# Swapping side chains in an antibody Fv against a PIN domain-containing protein

Our target was a PIN domain-containing protein from Companilactobacillus.

Target sequence: MKPEKNKYLVLETNVLLESFLTYREVFTEYFKTMKVIERGEALRYETYSRLTDNYMSNIHRFIKVCDSYITKYHFEETVMAESLNKYFVVLIDAINCLDIDSDSIDHLSLEQSKAKIKSSEVEFMNTINFLVK

Starting Fv, with heavy (HC) and light (LC) chains each numbered sequentially: VH: EVQLVESGGGLVQPGGSLRLSCAASGFTSDYYFIHWVRQAPGKGLEWVAAIRLYDGNTYYADSVKGRFTISADTSKNTAYLQMNSLRAEDTAVYYCSRAGLLPLPQVWGQGTLVTVSS VL: DIQMTQSPSSLSASVGDRVTITCRASQDIFDWLAWYQQKPGKAPKLLIYSADTLVSGVPSRFSGSRSGTDFTLTISSLQPEDFATYYCQQSRSNRWTFGQGTKVEIK

Computed backbone of the complex, before any changes:
């Protein structure tokens, strides 16, 4: 991997990182809104079902961003692609802390999910740090 | 590039058992799924089972639940489909596929034939 | 489970024709829809994923589109090597489901 041959790679990797940081904040808002609903402070239309739909939609959008980048630069069988697959697995698993039917939260499961998500974020960032420096 | 190779197919009597293997020839991480898909002669594709390598969670089609067991040995890059109480309608070519939440790289084997007849 | 309704079940077309195959999902699957080509005695070959994204190496005459829960595979100018059966498949769920298949026959 040589910077002078791949200046677009460095630029687009920084764009991917910026997208990752933006989506990380979107997913963090999922957990904040979850607590707002639990406290009874939510607007009537703010429900766990709608929250879950929006969360899944954002996961899907970021999957497309990552896939476009990985395909363009042929990173399909790399530690980076593996770390992203893990990230998406732990993001989707976080839904399991909700009981949509009872509008309740398994708080132990929630805190475990947050820890797994944070760990997977660090793992992903480590896989691309040499490309952005 | 990852390649998948199925093995273990053959001729078996109704009520018998077979174990299919799906061996990966390259690196396979815990962050993928292995799916089994079958195709009866002249018919369409039918999903059979999946295992999530990350935590070993399994999923089964209703048509095989209770009779088939999917498992994996990640240290050998191999997944298995244990098929018990086989019926004539289980006759098919069985494919394995590796898939992640990223759509690529989705990899398919070439299939192994299972024939269930007296 | 998510049902995938594919149509037509078969069609005959001439070389050069525009061919359209459709799938409808029984519920929202976002863009998590794939199109496969299968020739006799071969494993399915992925053509399109995420509803509209062409796999590298697949000819540009293949395209996919989505409108809500309706998905379309288009072959803009049919070639002799496109004689095959085509399947749609949803991956929104870990429990995959396939359309019934469309056999494309070259006249």
């Amino acid at each position: 991997m040589k910077p002078e041959k791949n200046k677009y790679l460095v630029l687009e990797t920084n764009v991917l990182l910026e997208s990752f940081l933006t989506y990380r904040e979107v997913f963090t808002e999922y957990f904040k809104t979850m607590k707002v609903i639990e406290r009874g402070e939510a607007l009537r239309y703010e429900t766990y079902s709608r929250l879950t739909d929006n969360y899944m939609s954002n996961i899907h959008r970021f999957i497309k961003v990552c896939d476009s980048y990985i395909t363009k630069y042929h990173f399909e069988e790399t530690v980076m692609a593996e770390s992203l697959n893990k990230y998406f697995v732990v993001l989707i698993d976080a839904i399991n802390c909700l009981d949509i039917d009872s509008d309740s939260i398994d708080h132990l499961s929630l805190e475990q999910s947050k820890a797994k998500i944070k760990s997977s974020e660090v793992e992903f960032m480590n896989t691309i740090n040499f490309l952005v420096k | 590039e990852v390649q998948l190779v199925e093995s273990g197919g053959g001729l078996v009597q109704p009520g018998g058992s077979l174990r299919l293997s799906c061996a990966a020839s390259g690196f396979t991480s815990d962050y993928y799924f292995i799916h089994w898909v079958r195709q009866a002669p002249g018919k369409g594709l039918e999903w059979v089972a999946a295992i999530r390598l990350y935590d070993g969670n399994t999923y089964y089609a209703d048509s095989v639940k209770g009779r088939f067991t999917i498992s994996a040995d990640t240290s050998k890059n191999t997944a298995y489909l244990q098929m018990n109480s086989l019926r004539a309608e289980d006759t098919a070519v069985y494919y394995c596929s590796r898939a992640g939440l990223l759509p690529l790289p989705q990899v398919w084997g070439q299939g192994t034939l299972v024939t269930v007849s007296s | 489970d998510i049902q995938m309704t594919q149509s037509p079940s078969s069609l005959s077309a001439s070389v050069g024709d525009r061919v359209t195959i459709t799938c409808r999902a029984s519920q929202d699957i976002f863009d998590w829809l794939a199109w496969y080509q299968q020739k006799p005695g071969k494993a399915p070959k992925l053509l399109i994923y995420s509803a509209d994204t062409l796999v590298s190496g697949v000819p540009s005459r293949f395209s996919g589109s989505r409108s809500g829960t309706d998905f379309t595979l288009t072959i803009s100018s049919l070639q002799p090597e496109d004689f095959a059966t085509y399947y749609c498949q949803q991956s929104r769920s870990n429990r995959w489901t396939f359309g019934q298949g469309t056999k494309v026959e070259i006249k």

Nobody measured binding here, so every structure and outcome you will meet is a computed prediction.

## 1. HC Gly100Thr

We began with HC Gly100Thr, and predicted binding was much weaker. This glycine in CDR-H3 had only grazed target Asn85. Threonine packed against that asparagine, but HC Tyr31 stopped doing so, and HC Leu102 came away from target Asp67. A branched side chain probably crowded a spot where the loop needed to stay compact. We kept the starting sequence as the working design.

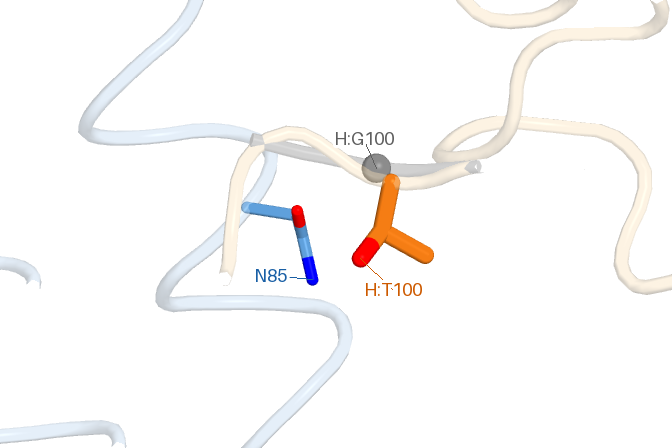
HC Gly100Thr beside target Asn85, with the old side chain in gray, the new one in orange and the target in blue. The close-ups each come from a single predicted structure, whose polar contacts are dashed; the description keeps to bonds found in a majority of the models.

## 2. LC Asp31Gly

With LC Asp31Gly, predicted affinity increased sharply. The aspartate, in CDR-L1, had looked useful: it packed against and hydrogen-bonded to target His60, and formed a salt bridge with target Lys64. Glycine offered just a backbone hydrogen bond to that histidine. LC Trp32 also lost its hydrogen bond to target His60, and HC Leu102 its packing on target Asp67.

So why the gain? The contacts did not explain it, though glycine may have let the loop settle more comfortably against the helix. This variant became the working design.

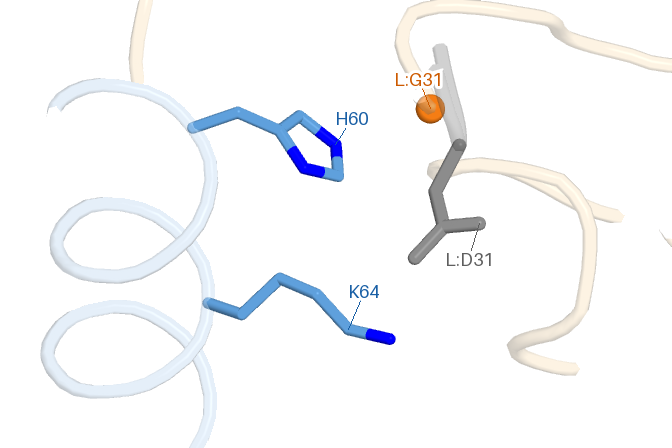
LC Asp31Gly with target His60 and Lys64.

## 3. HC Leu104Arg

Next came HC Leu104Arg, which made predicted binding stronger. Both side chains lay against target Thr71. Elsewhere, HC Leu102 picked up target Leu84, while LC Arg92 lost a salt bridge to target Asp53.

Arginine's long stem can pack much as leucine does, and its charge may have suited a surface carrying target Asp67 and Glu76, although no new salt bridge appeared. We carried this CDR-H3 swap forward.

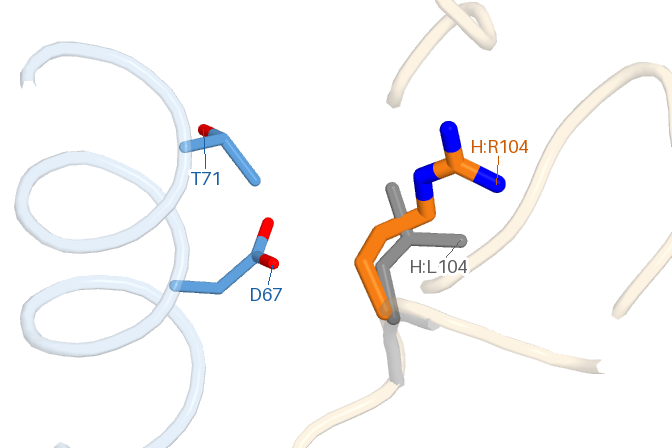
HC Leu104Arg with target Asp67 and Thr71.

## 4. HC Arg98Asn + LC Trp32Ser + LC Ser50Gln

This variant combined HC Arg98Asn + LC Trp32Ser + LC Ser50Gln, and predicted affinity decreased steeply. Consider what had been there. HC Arg98 had paired with target Glu77, LC Trp32 had covered target Met56, Ile59, His60 and Ile63, and LC Ser50 had rested on target Lys64.

The altered antibody could not be placed reliably, so we had no new contacts to read. Removing a charge pair and a broad aromatic surface was plausibly costly, but no single swap could be blamed. The working design stood.

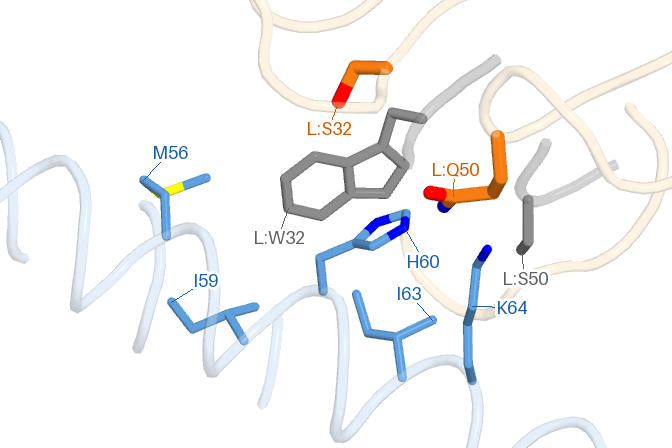
LC Trp32Ser + LC Ser50Gln with target Met56, Ile59, His60, Ile63 and Lys64.

## 5. HC Gly100Ser

Predicted binding was weaker with HC Gly100Ser. Serine, like glycine, scarcely reached target Asn85, but its neighbours shifted. HC Thr28 gained packing and a hydrogen bond with target Glu82, and HC Tyr31 traded its packing on target Asn85 for a backbone hydrogen bond. Meanwhile, HC Leu102 lost its backbone hydrogen bond to that asparagine, and HC Pro105 left target Glu76.

Even a small side chain seemed to disturb CDR-H3, so glycine stayed.

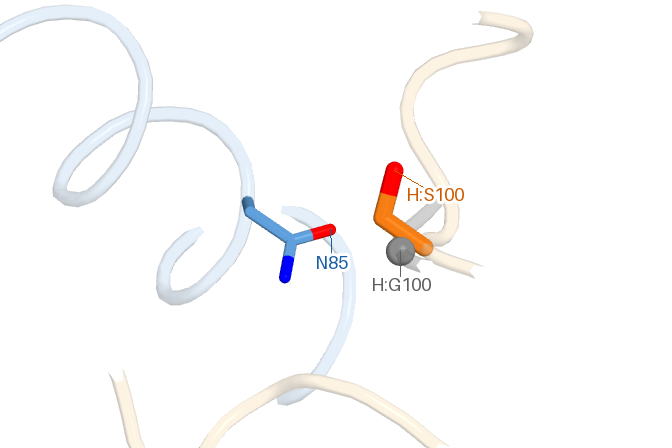
HC Gly100Ser next to target Asn85.

## 6. HC Gly100Asp + HC Leu102Ile + HC Pro105Arg

Within the same loop, HC Gly100Asp + HC Leu102Ile + HC Pro105Arg gave far weaker predicted binding. The aspartate hardly met target Asn85. Leucine had contacted target Ala81, Leu84 and Asn85, whereas isoleucine lay against target Ile63, Cys66, Asp67, Ile70, Leu84 and Phe88, keeping the backbone hydrogen bond. Arginine only brushed target Glu76, where proline had packed.

HC Pro103 and HC Arg104 changed partners too, and LC Gly31 lost its bond to target His60. Notice that broader contact at one residue did not mean a better interface. Replacing the glycine was again a suspect, though not isolated here, and we kept none of these swaps.

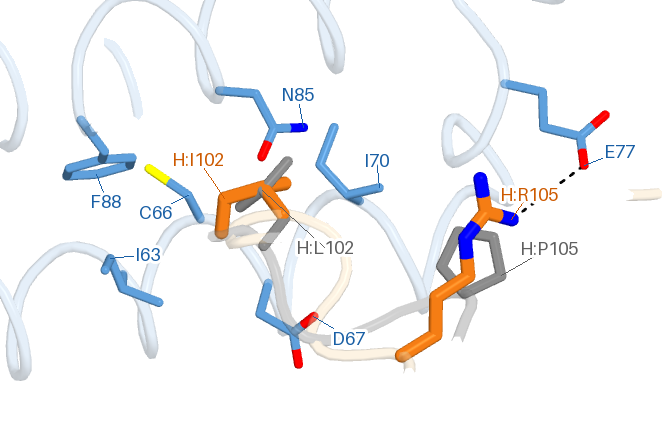
HC Leu102Ile + HC Pro105Arg among target Ile63, Cys66, Asp67, Ile70, Glu77, Asn85 and Phe88.

## 7. HC Thr28Ile

HC Thr28Ile left predicted affinity essentially unchanged. Neither threonine nor isoleucine made a lasting contact with the target from this CDR-H1 position, which probably explained why exchanging a hydroxyl for more hydrocarbon mattered so little. The working design retained threonine.

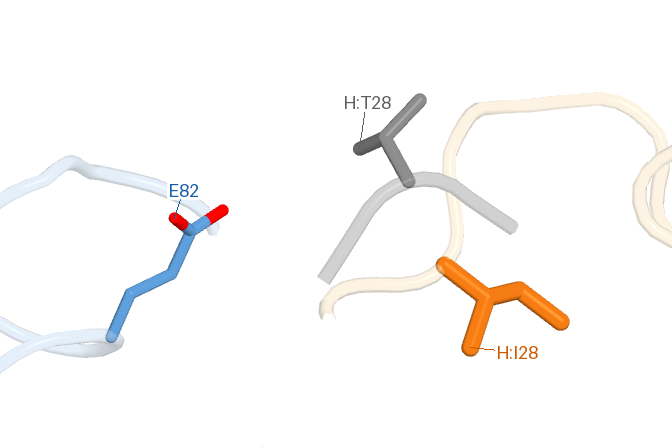
HC Thr28Ile shown with target Glu82.

## 8. HC Leu101Ile

After HC Leu101Ile, predicted binding was about the same. The leucine in CDR-H3 had sat on a hydrophobic patch formed by target Phe88, Val89 and Ile92, with a backbone hydrogen bond to target Asn85. Isoleucine preserved all of that and reached target Ile63, while HC Leu102 let go of target Leu84. The patch apparently accepted either greasy shape, and we stayed with leucine.

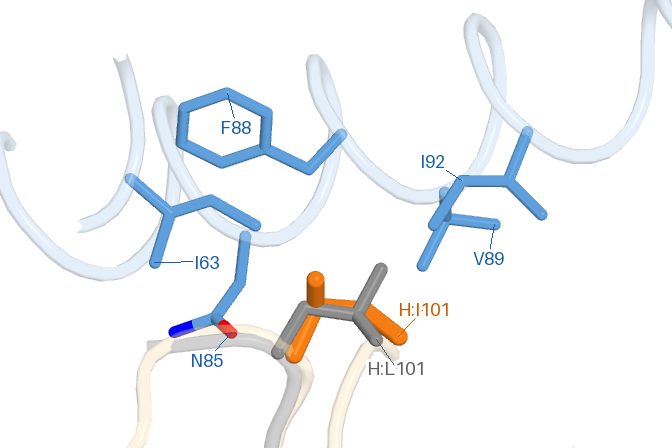
HC Leu101Ile with target Ile63, Asn85, Phe88, Val89 and Ile92.

## 9. LC Phe30Asp

Over in CDR-L1, LC Phe30Asp caused a large decrease in predicted affinity. Phenylalanine had lain across target Asp53, Met56 and Ser57, but aspartate merely skimmed target Ser57 and His60. Its neighbours suffered as well: LC Gly31 lost its hydrogen bond to target His60, and LC Trp32 its hold on target Met56.

A short acid was probably a poor cover for methionine, and may have been repelled by target Asp53. We kept the ring.

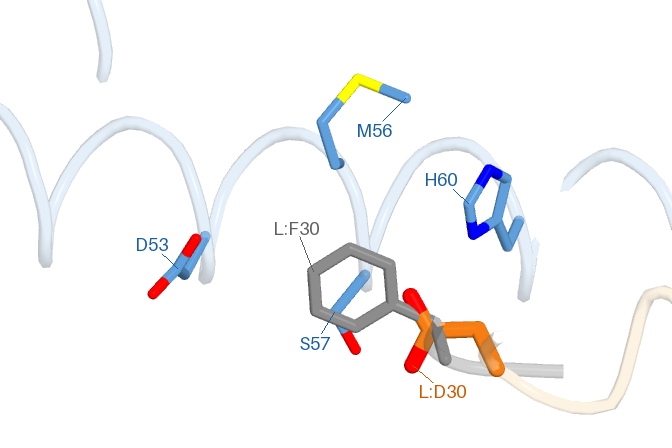
LC Phe30Asp with target Asp53, Met56, Ser57 and His60.

## 10. HC Tyr31Asp + LC Trp32Val + LC Tyr49Arg

When HC Tyr31Asp + LC Trp32Val + LC Tyr49Arg came together, predicted binding became much weaker. HC Tyr31 had packed against target Asn85 and Lys86. Aspartate made a backbone hydrogen bond to the asparagine but put negative charge near target Glu82. Valine retained only target His60 from the tryptophan's broad footprint.

In the framework, LC Tyr49 had packed against and hydrogen-bonded to target Asp67. Arginine formed a salt bridge there and a hydrogen bond to target Thr71. Among other shifts, HC Arg98 lost target Glu77. The new polar contacts apparently could not offset the losses, although the swaps' separate effects remained unknown. We set the variant aside.

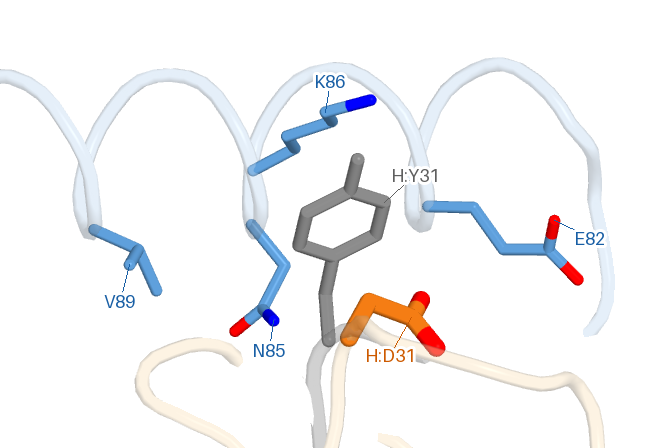
HC Tyr31Asp with target Glu82, Asn85, Lys86 and Val89.

## 11. HC Arg98Ile

Predicted affinity decreased greatly with HC Arg98Ile alone. From the base of CDR-H3, arginine had formed a salt bridge with Glu77 in a target loop, and isoleucine found no stable partner. Packing also vanished between HC Ser29 and target Glu82, HC Pro103 and target Asp67, and HC Arg104 and target Thr71.

This suggested that the long, charged side chain helped seat the surrounding loops. Arginine remained in the working design.

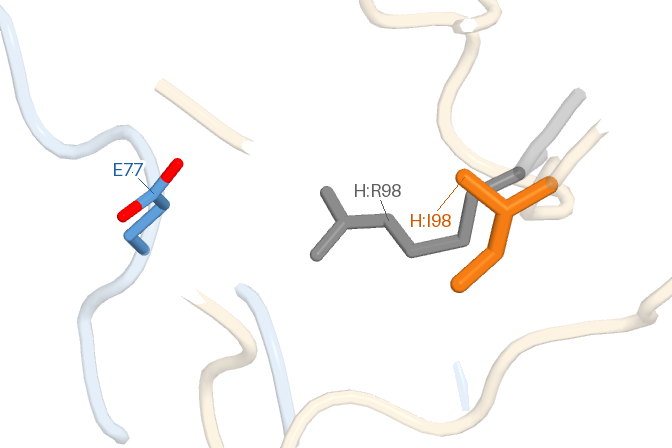
HC Arg98Ile and target Glu77.

## 12. HC Tyr31Phe + LC Gly31Glu + LC Ser50Ile

The combination HC Tyr31Phe + LC Gly31Glu + LC Ser50Ile made predicted binding far weaker. Beforehand, the tyrosine had touched target Asn85 and Lys86, the glycine had bonded to target His60, and the serine had leaned on target Lys64.

Afterwards, no trustworthy arrangement of the complex emerged, so contacts could not tell us why. Returning an acid to LC position 31 may have undone the earlier gain, but the missing hydroxyls or the bulkier isoleucine could also have mattered. None was carried forward.

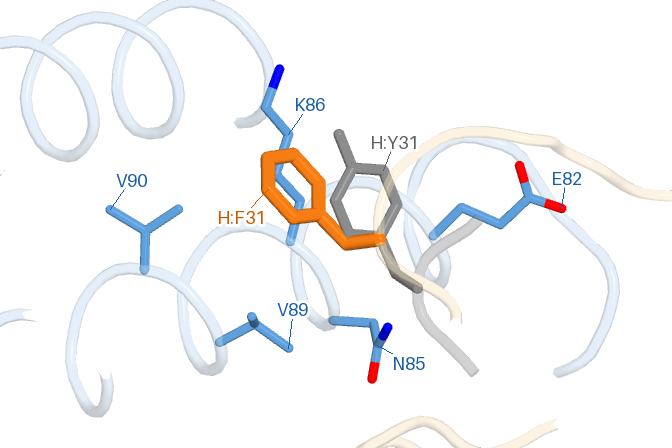
HC Tyr31Phe with target Glu82, Asn85, Lys86, Val89 and Val90.

## 13. HC Arg52Lys + HC Leu101Trp + HC Gln106Leu

With HC Arg52Lys + HC Leu101Trp + HC Gln106Leu, predicted affinity increased. In CDR-H2, lysine preserved the salt bridge to target Asp93 but gave up arginine's packing on target Val89. Tryptophan occupied the patch of target Phe88, Val89 and Ile92, without leucine's backbone hydrogen bond to target Asn85. HC position 106 had no persistent target contact before or after. Nearby, HC Leu102 exchanged target Leu84 for Ile70.

You might credit the large ring with covering the patch better. That was plausible, but no variant tested it alone. All three swaps entered the working design.

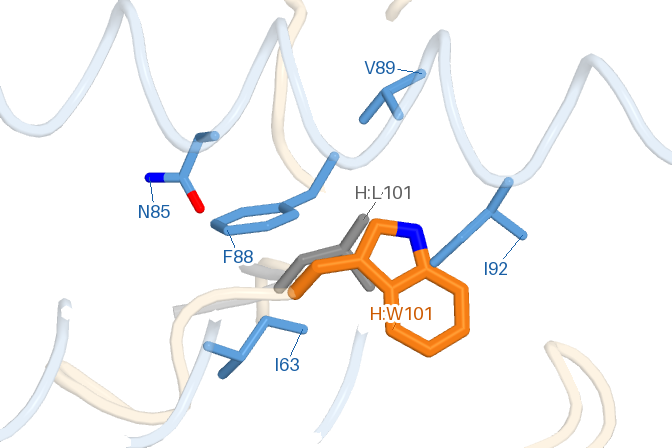
HC Leu101Trp with target Ile63, Asn85, Phe88, Val89 and Ile92.

## 14. HC Asp55Leu

HC Asp55Leu weakened predicted binding. This CDR-H2 aspartate had sat close to target Asp93, so you might have expected removing its charge to help. Yet leucine made only glancing contact with target Asp93 and Lys116, and HC Tyr54 lost its packing on target Val89 and Val90. Perhaps aspartate supported the loop shape that presented the tyrosine. We left it in place.

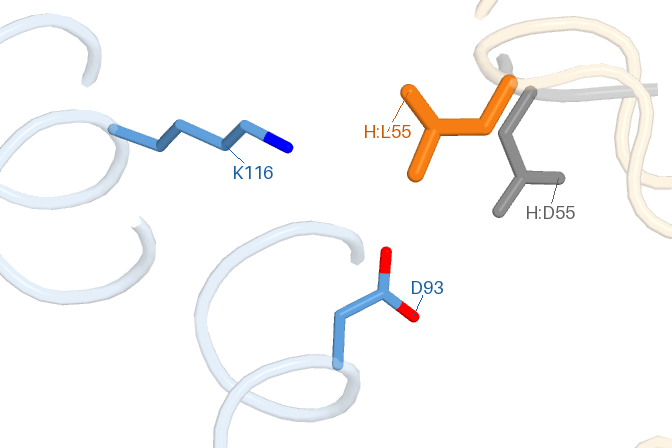
HC Asp55Leu with target Asp93 and Lys116.

## What the predictions favored

The best design carried LC Asp31Gly + HC Leu104Arg + HC Arg52Lys + HC Leu101Trp + HC Gln106Leu. Its predicted binding was much stronger than at the start, and its interface was modelled with confidence.

Final sequence: VH: EVQLVESGGGLVQPGGSLRLSCAASGFTSDYYFIHWVRQAPGKGLEWVAAIKLYDGNTYYADSVKGRFTISADTSKNTAYLQMNSLRAEDTAVYYCSRAGWLPRPLVWGQGTLVTVSS VL: DIQMTQSPSSLSASVGDRVTITCRASQDIFGWLAWYQQKPGKAPKLLIYSADTLVSGVPSRFSGSRSGTDFTLTISSLQPEDFATYYCQQSRSNRWTFGQGTKVEIK

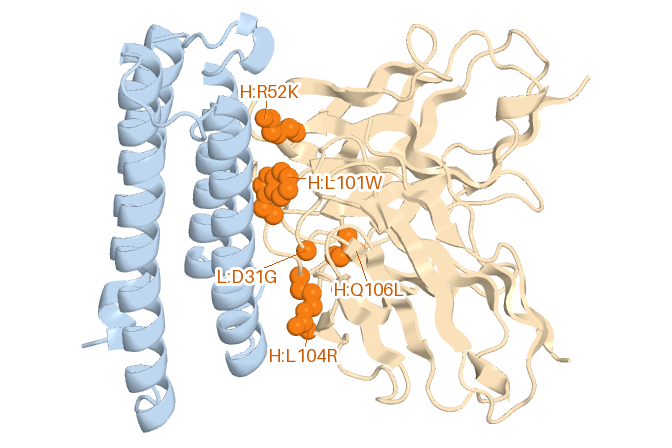
The whole final complex, with the target in pale blue, the binder in pale orange and side chains that differ from the start as orange spheres.

So what did this target want? The predictions favored hydrophobic side chains at HC positions 101 and 102, against the helical surface around target Phe88. They favored arginine at HC 98, paired with target Glu77, and at HC 104, beside target Thr71. Either arginine or lysine at HC 52 could pair with target Asp93. On the light chain, the preferred arrangement was glycine at LC 31 between aromatic LC Phe30 and LC Trp32, covering target Met56 and His60, although the tryptophan was never swapped alone.

The predictions argued against adding a side chain at HC Gly100, placing acids at LC 30 or 31, and replacing HC Asp55 with leucine merely because it faced a like charge. Several unfavorable swaps cost their neighbours contacts, so each side chain was best judged together with the loop around it.